# An antibody Fv against a winged helix protein from Clostridium botulinum

The target, a winged helix DNA-binding protein or one domain of it: MESHIFLKDIAKGLNNISWDILSMLKANEKLSYGNIKDKLNISQNKVSKELARLEGALLIDSKRDEVDARVYVFTLTENGFKILDNK

The starting binder, an antibody Fv: VH: QVQLVESGGGVVQPGRSLRLSCAASGFTFSSYRMHWVRQAPGKGLEWVAIIMSDGSYKYYADSVKGRFTISRDNSKNTLHLQMNSLRAEDTAIYYCARRPEPRGGVTSGLALGVWGQGTTVTVSS VL: QSVLTQPPSVSEAPRQRVTISCSGSSSTIGLGFVNWYQQFPGKAPKLLIYYDRRASSGVSDRFSGSKSGTSASLAISGLQSEDEAYYYCAAVDVYSFNYVFGGGTKLTVL

Structure prediction before any mutation:
Amino acid sequence: MESHIFLKDIAKGLNNISWDILSMLKANEKLSYGNIKDKLNISQNKVSKELARLEGALLIDSKRDEVDARVYVFTLTENGFKILDNK
Amino acid sequence: QVQLVESGGGVVQPGRSLRLSCAASGFTFSSYRMHWVRQAPGKGLEWVAIIMSDGSYKYYADSVKGRFTISRDNSKNTLHLQMNSLRAEDTAIYYCARRPEPRGGVTSGLALGVWGQGTTVTVSS
Amino acid sequence: QSVLTQPPSVSEAPRQRVTISCSGSSSTIGLGFVNWYQQFPGKAPKLLIYYDRRASSGVSDRFSGSKSGTSASLAISGLQSEDEAYYYCAAVDVYSFNYVFGGGTKLTVL
């Protein structure tokens, strides 16, 4: 059974860090945790929590990188594209 | 070998239309976002448009919105740019381009590692 | 629209080091990733540096990129006459999703 997402309600819960991460992923196709952390200049705990929240909201996915499987990369989902384009 | 070849440039009057094509070979075309970039004579580079790998989303520079349409045919490995209502300031060499191969846990984002040789569009009376 | 500002020209003697600056904003260089292109007259651009610092395939280690805040630099060490070209920085504006090129810098090797 698929979960249903009301993108307008999800968008109301997103903060500036959320929007910055989504925008970076739209622009760069995929980014590692380190790539994202280096740009945001905030604590590691905040970055990790925000990434988990966005993944739980089905706005981003994570997977092992095809080139370097020791590294996890994040990508934007279709809903992630939609929420950015409707912002 | 990875190759991009543009065609369809020419000399046209203002207000007319042209359609550019970019033939891709040597890579899995359907896996790559594709770009058009132009360069007016004696000027710098200007990004024109991007299309997602499956064609689902298209984005344009403000200077061409509403006049230009980017499209792709993944079955024929071709990228297109329909240019309507052409203006003198659209005079340029038009390049198609794509990102380099990903390395070390990241893609190149909107970096453009593979370029065609360009096709020239001249808009004049 | 967002702007990336480069000096129109720089020059330096052979075997020396030159830097080319690129000034942007938080939405371009700050949050985005800077790419650098080399262009010879009559040729398509060539990607030198992407992702702020990563050299493109086949690019000499004489070329390096760096960035601080909303500014970026391309450094070319051991300058050679073959390095005479135009150099462009570029970044995406992550808020508008526009790819922005700097105005270009002509490098002259004296």

The site centres on the target's helical stretch from Asp20 to Asn28 and the loop after it, which carries Glu29 and Lys30. At the start, the light chain reaches Asp20 and Lys39, while the heavy chain meets Glu29, Phe81 and Asp85. Both touch Lys26.

Binder residues are labelled heavy or light, and numbering is sequential along each chain. Each trial is compared with the template, the best design so far. All structures and outcomes are computed predictions, untested by experiment.

## 1. Light Leu31 to Met and light Tyr95 to Glu

Both residues meet target Asp20: light Leu31 in CDR-L1 lies against it, and light Tyr95 in CDR-L3 hydrogen-bonds to it. Together, the mutations sharply decrease predicted affinity, and the template stays. The complex cannot be placed reliably, so the new contacts are unknown. A glutamate near Asp20 could repel it, but the two changes are not tested apart.

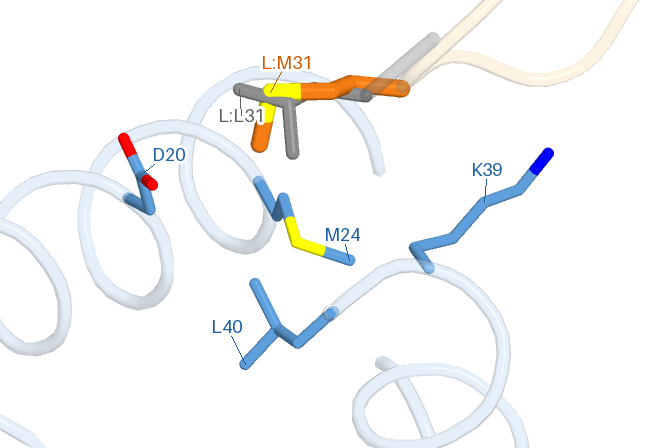
Light Leu31 to Met near target Asp20, Met24, Lys39 and Leu40, with the old side chain gray, the new one orange and target residues blue. Each close-up shows one of several predicted models, with close polar atoms joined by dashes; the discussion ignores those that don't recur across predictions.

## 2. Light Gly30 to Glu

Light Gly30, in CDR-L1, only grazes target Lys39. The prediction classes the mutant as affinity-reducing, and it is set aside. The glutamate also just grazes the lysine and forms no salt bridge. The contacts do not explain the loss, though the loop may need glycine's flexibility.

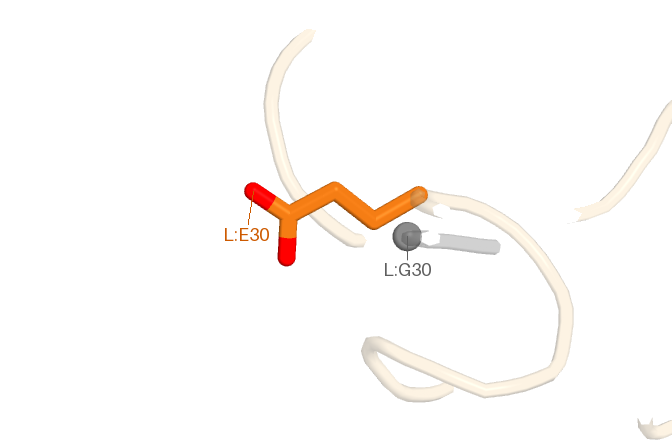
Light Gly30 to Glu, with no target residue near enough to draw.

## 3. Heavy Thr107 to Ser and heavy Gly109 to Ala

In CDR-H3, heavy Thr107 hydrogen-bonds to the backbone of target Asn28 and rests against Lys30, while heavy Gly109 brushes Ala27, Asn28 and Glu29. With both mutations, the modelled hold on the target is essentially unchanged, and neither is kept. Serine preserves the hydroxyl and both contacts. Alanine settles against Asn28 and Glu29, with no evident gain for the pair.

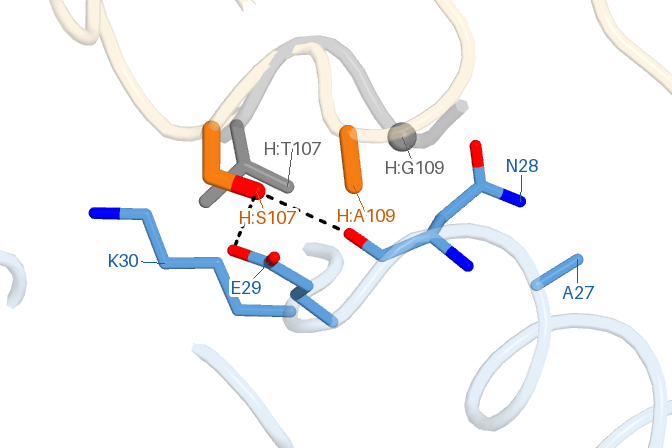
Heavy Thr107 to Ser and heavy Gly109 to Ala beside target Ala27, Asn28, Glu29 and Lys30.

## 4. Heavy Met52 to Phe and light Val94 to Ile

Heavy Met52, in CDR-H2, lies against target Phe81, and light Val94, in CDR-L3, against target Ser23. Judged against the template, the pair improves predicted binding, and both mutations are carried forward. Each new residue keeps the same partner, although heavy Tyr59 stops packing against target Asp85. An aromatic ring may suit Phe81, and isoleucine may fill its space better, but neither can be credited alone.

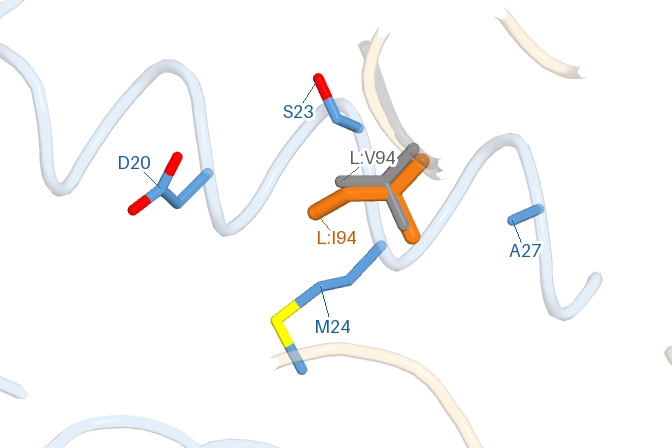
Light Val94 to Ile beside target Asp20, Ser23, Met24 and Ala27.

## 5. Heavy Pro102 to Met and light Gly32 to Tyr

Heavy Pro102, in CDR-H3, skims target Val67. Light Gly32, in CDR-L1, hydrogen-bonds through its backbone to target Lys39. These changes decrease predicted affinity and are dropped. The methionine reaches target Lys30. The tyrosine keeps the Lys39 bond, lies against Ala27 and Asn28, and bonds to the Ala27 backbone. Crowding by the ring or the loss of proline's rigidity could outweigh these additions.

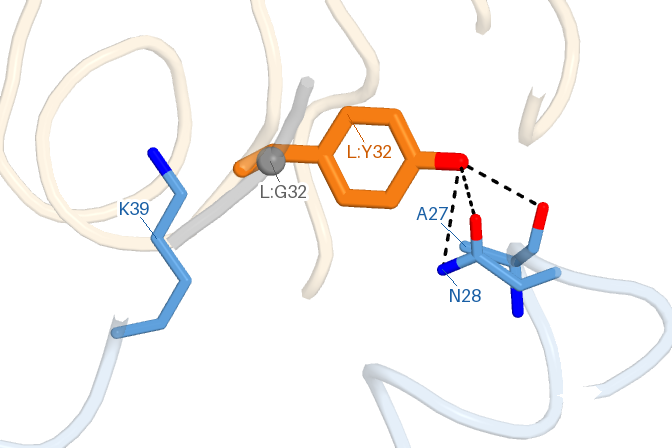
Light Gly32 to Tyr with target Ala27, Asn28 and Lys39.

## 6. Heavy Arg103 to Phe

Heavy Arg103, in CDR-H3, makes only glancing contact with target Val67. The mutant is predicted to be affinity-reducing and is not kept. Phenylalanine finds no lasting partner, so the contacts say little. Arginine's charge may be useful near a target loop that carries Asp65 and Asp68.

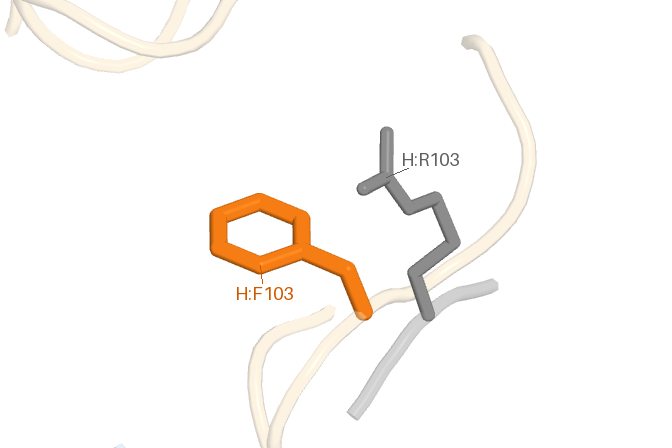
Heavy Arg103 to Phe, with no target residue within drawing range.

## 7. Heavy Thr107 to Ser

In the present template, heavy Thr107 rests against target Asn28 and Lys30. With serine there, the computed hold is about the same, and threonine stays. Serine only brushes target Asn28, Lys30 and Leu31, while heavy Tyr59 regains its packing against Asp85. As in trial 3, the threonine methyl group appears dispensable.

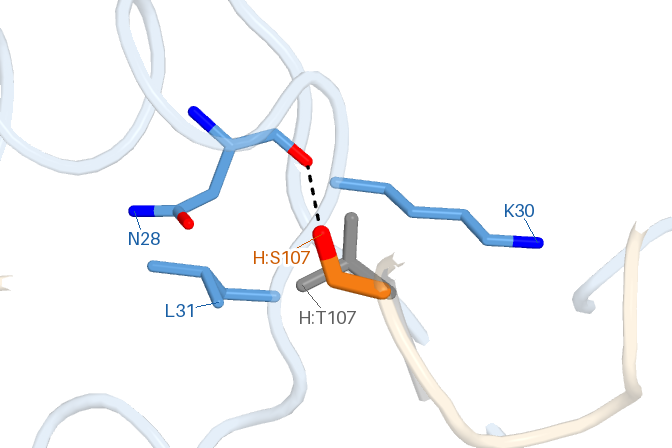
Heavy Thr107 to Ser near target Asn28, Lys30 and Leu31.

## 8. Heavy Leu110 to Ser

Heavy Leu110, in CDR-H3, scarcely reaches target Ala27. Relative to the template, serine confers improved binding in the prediction and is carried forward. It hydrogen-bonds to target Asn28, and light Phe33 gains contact with target Met24. A small polar residue probably suits the asparagine's amide better than a bulky hydrophobic one that covers little of the target.

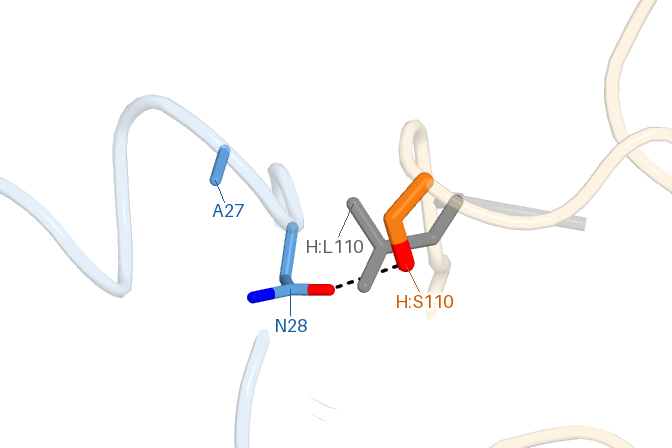
Heavy Leu110 to Ser beside target Ala27 and Asn28.

## 9. Heavy Phe52 to Tyr

Heavy Phe52, introduced in trial 4, sits against target Phe81. The change to tyrosine increases predicted affinity and joins the template. The ring keeps Phe81 and now also lies against target Lys26, with a hydrogen bond to that residue's backbone. Heavy Tyr57 gains contact with Lys26 and takes over the Asp85 hydrogen bond from heavy Tyr59, while light Phe97 reaches target Ser23. The added hydroxyl probably anchors the ring without sacrificing its aromatic contact.

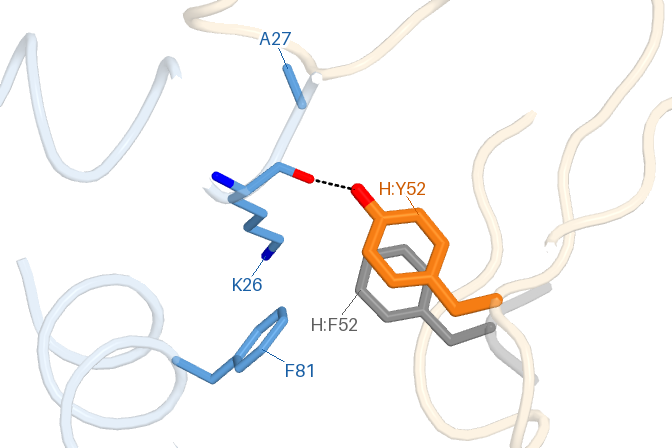
Heavy Phe52 to Tyr with target Lys26, Ala27 and Phe81.

## 10. Light Gly32 to Trp

Light Gly32 still meets target Lys39 through a backbone hydrogen bond. The model classes the tryptophan mutant as strongly affinity-reducing, so glycine stays. The bond survives, the ring presses against target Met24, Ala27 and Asn28, and heavy Thr107 and light Tyr51 gain contacts. However, heavy Arg33 loses its salt bridge to target Glu29, and heavy Tyr52 and Tyr57 no longer pack against Lys26. The ring may act as a wedge that unseats the heavy chain.

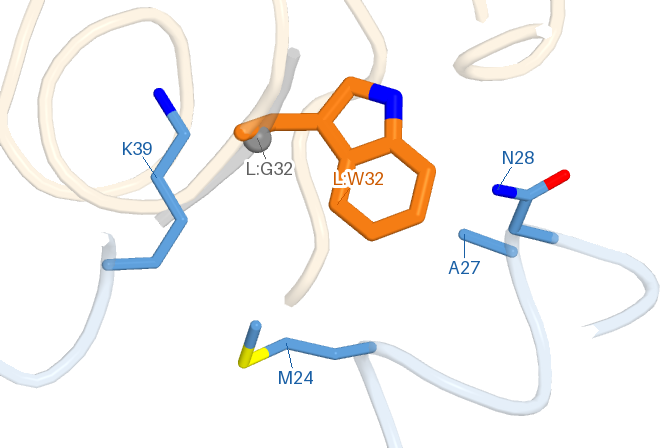
Light Gly32 to Trp among target Met24, Ala27, Asn28 and Lys39.

## 11. Heavy Arg33 to Gly and light Gly30 to Phe

Heavy Arg33, in CDR-H1, lies against target Glu29, forms a salt bridge with it, and hydrogen-bonds to the backbones of Lys26 and Ala27. Light Gly30 grazes target Lys39. With both mutations, the predicted hold loosens greatly, and the template stands. The new glycine hardly reaches Glu29, and the phenylalanine has no stable partner. The binder shifts: heavy Tyr52 trades Lys26 for Glu29, and heavy Tyr57 leaves Asp85. Losing the arginine's network is a likely cause, though light Gly30 also resisted change in trial 2.

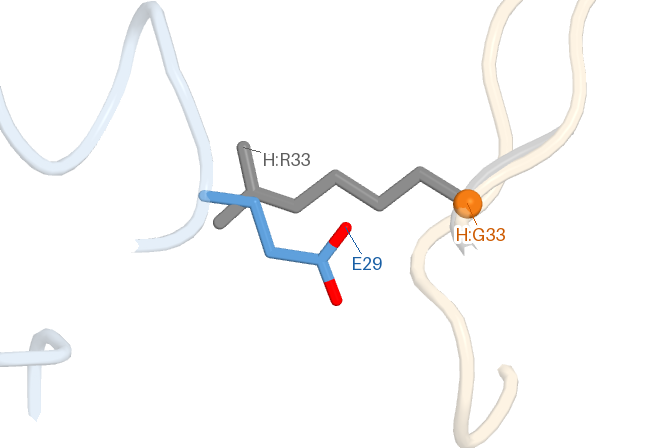
Heavy Arg33 to Gly near target Glu29, with the old binder laid onto the new pose.

## 12. Light Phe97 to Trp

Light Phe97, in CDR-L3, covers target Ser23, Lys26 and Ala27. Compared with the template, tryptophan diminishes predicted binding and is discarded. It keeps all three contacts and adds target Leu84, but light Ile94 loses touch with target Met24. The larger ring may disturb its neighbour's fit.

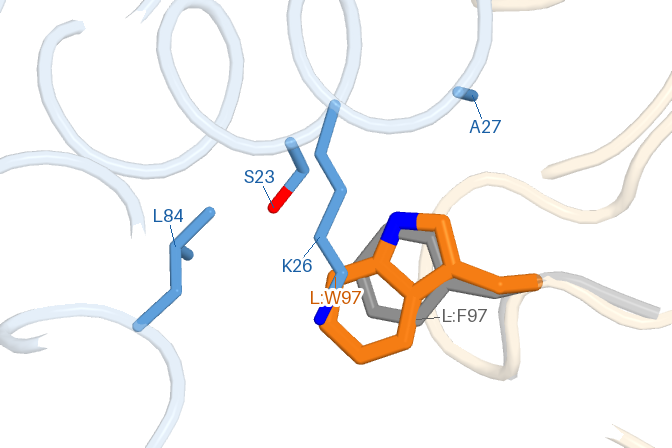
Light Phe97 to Trp with target Ser23, Lys26, Ala27 and Leu84.

## 13. Light Gly32 to Leu

This mutation puts an aliphatic side chain on light Gly32, whose backbone bonds to target Lys39. It markedly decreases predicted affinity and is not adopted. Leucine keeps the bond and meets target Met24 and Ala27, but heavy Tyr52 and Tyr57 again lose their packing against Lys26, and heavy Tyr57 also against Asp85. Tyrosine, tryptophan and leucine all appear in poorer designs, which suggests there is little room here.

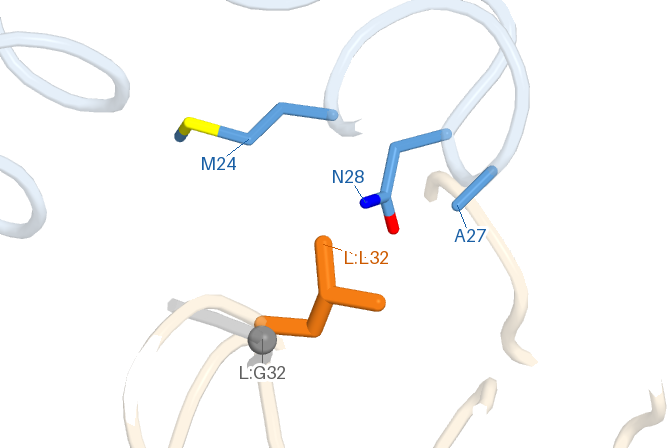
Light Gly32 to Leu beside target Met24, Ala27 and Asn28.

## 14. Heavy Gly109 to Ala

Heavy Gly109 lightly touches target Asn28 and Glu29. The mutant is computed to be roughly affinity-neutral, and the template is retained. Alanine fits against both residues, as in trial 3. There seems to be space for a methyl group, but little to gain from it.

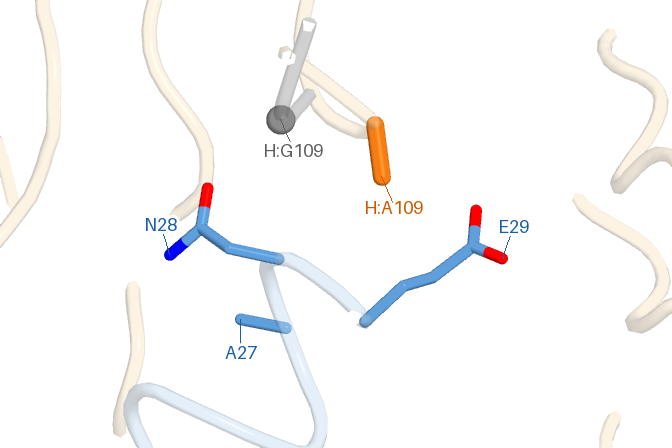
Heavy Gly109 to Ala near target Ala27, Asn28 and Glu29.

## 15. Heavy Tyr59 to Ser and light Arg53 to Lys

Heavy Tyr59, in CDR-H2, lies along target Lys26 and hydrogen-bonds to it. Light Arg53, in CDR-L2, forms a salt bridge with target Asp38. With the two mutations, the modelled hold loosens, and both are dropped. Neither replacement keeps a steady contact, and heavy Tyr57 loses target Phe81 and Asp85. Serine is probably too short, while lysine lacks arginine's broad, forked tip. Either could account for the loss.

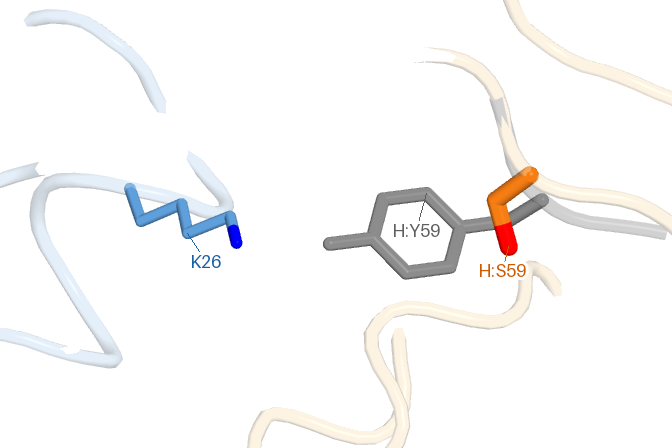
Heavy Tyr59 to Ser near target Lys26.

## 16. Heavy Gly105 to Tyr and light Phe97 to Leu

Heavy Gly105, in CDR-H3, skims target Asp65, Val67, Asp68 and Val71, while light Phe97 covers target Ser23, Lys26 and Ala27. Against the template, the pair confers greatly diminished predicted binding and is set aside. The tyrosine rests on target Ser32 and Val71, the leucine gives up Ser23, and heavy Tyr52 stops packing against Lys26. Added bulk in one loop and lost coverage in the other could both contribute.

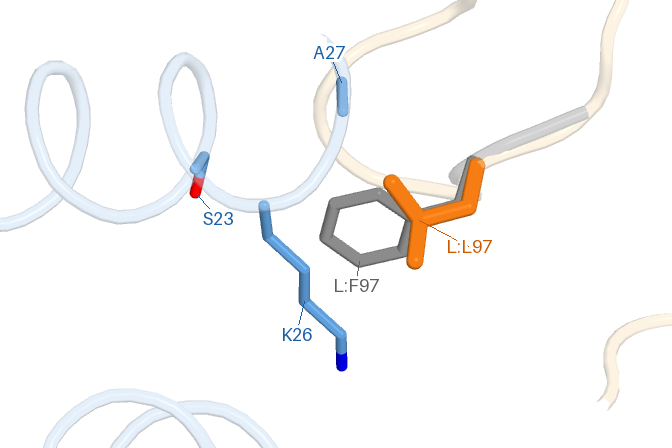
Light Phe97 to Leu with target Ser23, Lys26 and Ala27.

## 17. Light Phe97 to Leu

Here light Phe97, with the same three partners, is mutated alone. The change decreases predicted affinity, and phenylalanine stays. Leucine again reaches target Lys26 and Ala27 but misses Ser23. The loss is milder than in trial 16, which suggests that heavy Gly105 to Tyr carries its own cost there. Since tryptophan also fares worse, phenylalanine appears to match the size of this patch.

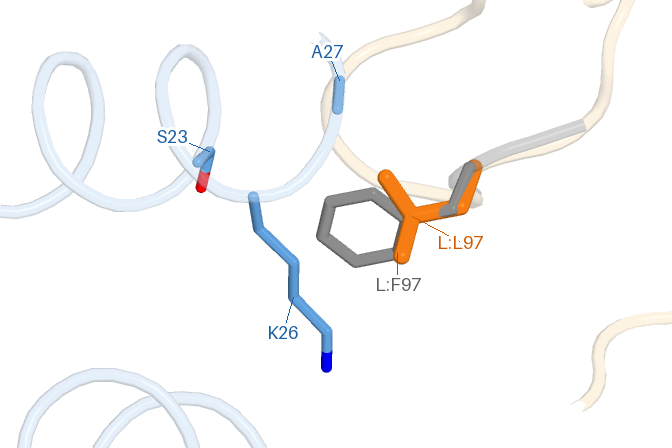
Light Phe97 to Leu, as a single mutation, beside target Ser23, Lys26 and Ala27.

## 18. Heavy Arg33 to Ile and light Asp52 to Asn

Heavy Arg33 pairs with target Glu29 and bonds to the backbones of Lys26 and Ala27. Light Asp52, in CDR-L2, forms a salt bridge with target Lys39. The double mutant is predicted to be affinity-reducing and is not kept. Isoleucine retains only packing against Glu29, and asparagine has no lasting contact. Heavy Tyr52 and Tyr57 lose their packing against Lys26, and the Asp85 hydrogen bond passes back to heavy Tyr59. Removing two charge pairs probably explains the loss, though their shares are unknown.

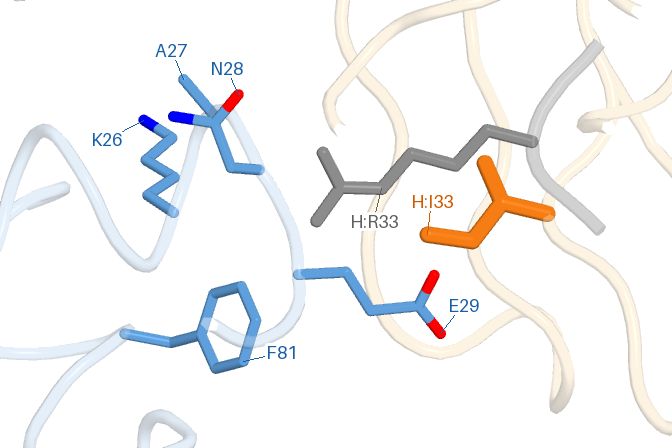
Heavy Arg33 to Ile with target Lys26, Ala27, Asn28, Glu29 and Phe81.

## The final design

The best design is the template from trial 9: VH: QVQLVESGGGVVQPGRSLRLSCAASGFTFSSYRMHWVRQAPGKGLEWVAIIYSDGSYKYYADSVKGRFTISRDNSKNTLHLQMNSLRAEDTAIYYCARRPEPRGGVTSGSALGVWGQGTTVTVSS VL: QSVLTQPPSVSEAPRQRVTISCSGSSSTIGLGFVNWYQQFPGKAPKLLIYYDRRASSGVSDRFSGSKSGTSASLAISGLQSEDEAYYYCAAVDIYSFNYVFGGGTKLTVL

It carries heavy Met52 to Tyr (by way of Phe), heavy Leu110 to Ser and light Val94 to Ile. It is predicted to bind far better than the starting Fv, with a confidently modelled interface.

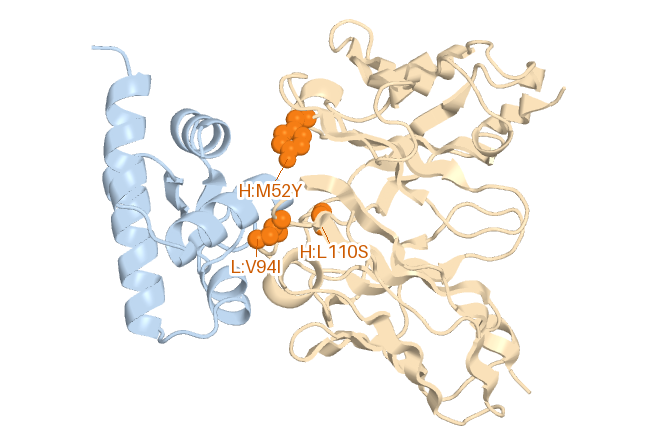
The final complex, with the target pale blue, the binder pale orange and the side chains that differ from the start as orange spheres.

## What this target wants from a binder

The predictions favor aromatic side chains around target Lys26 and Phe81: tyrosines at heavy 52, 57 and 59, whose hydroxyls also make hydrogen bonds, and phenylalanine at light 97. Target Asn28 suits a small polar partner at heavy 110. Light Phe33 and Ile94 add hydrophobic cover over target Met24, and light Tyr95 bonds to Asp20.

Complementary charges surround this core. Heavy Arg33 and Arg99 meet target Glu29, light Asp52 meets Lys39, and light Arg53 meets Asp38. These look worth preserving, although those tested were changed only alongside other mutations.

The predictions disfavor bulk at light Gly32 and probably heavy Gly105, as well as replacing light Gly30 or heavy Arg103. Serine at heavy 107 and alanine at heavy 109 make little difference. Above all, avoid gaining a local contact at the expense of the packing around target Lys26, which weakens in several of the poorest designs.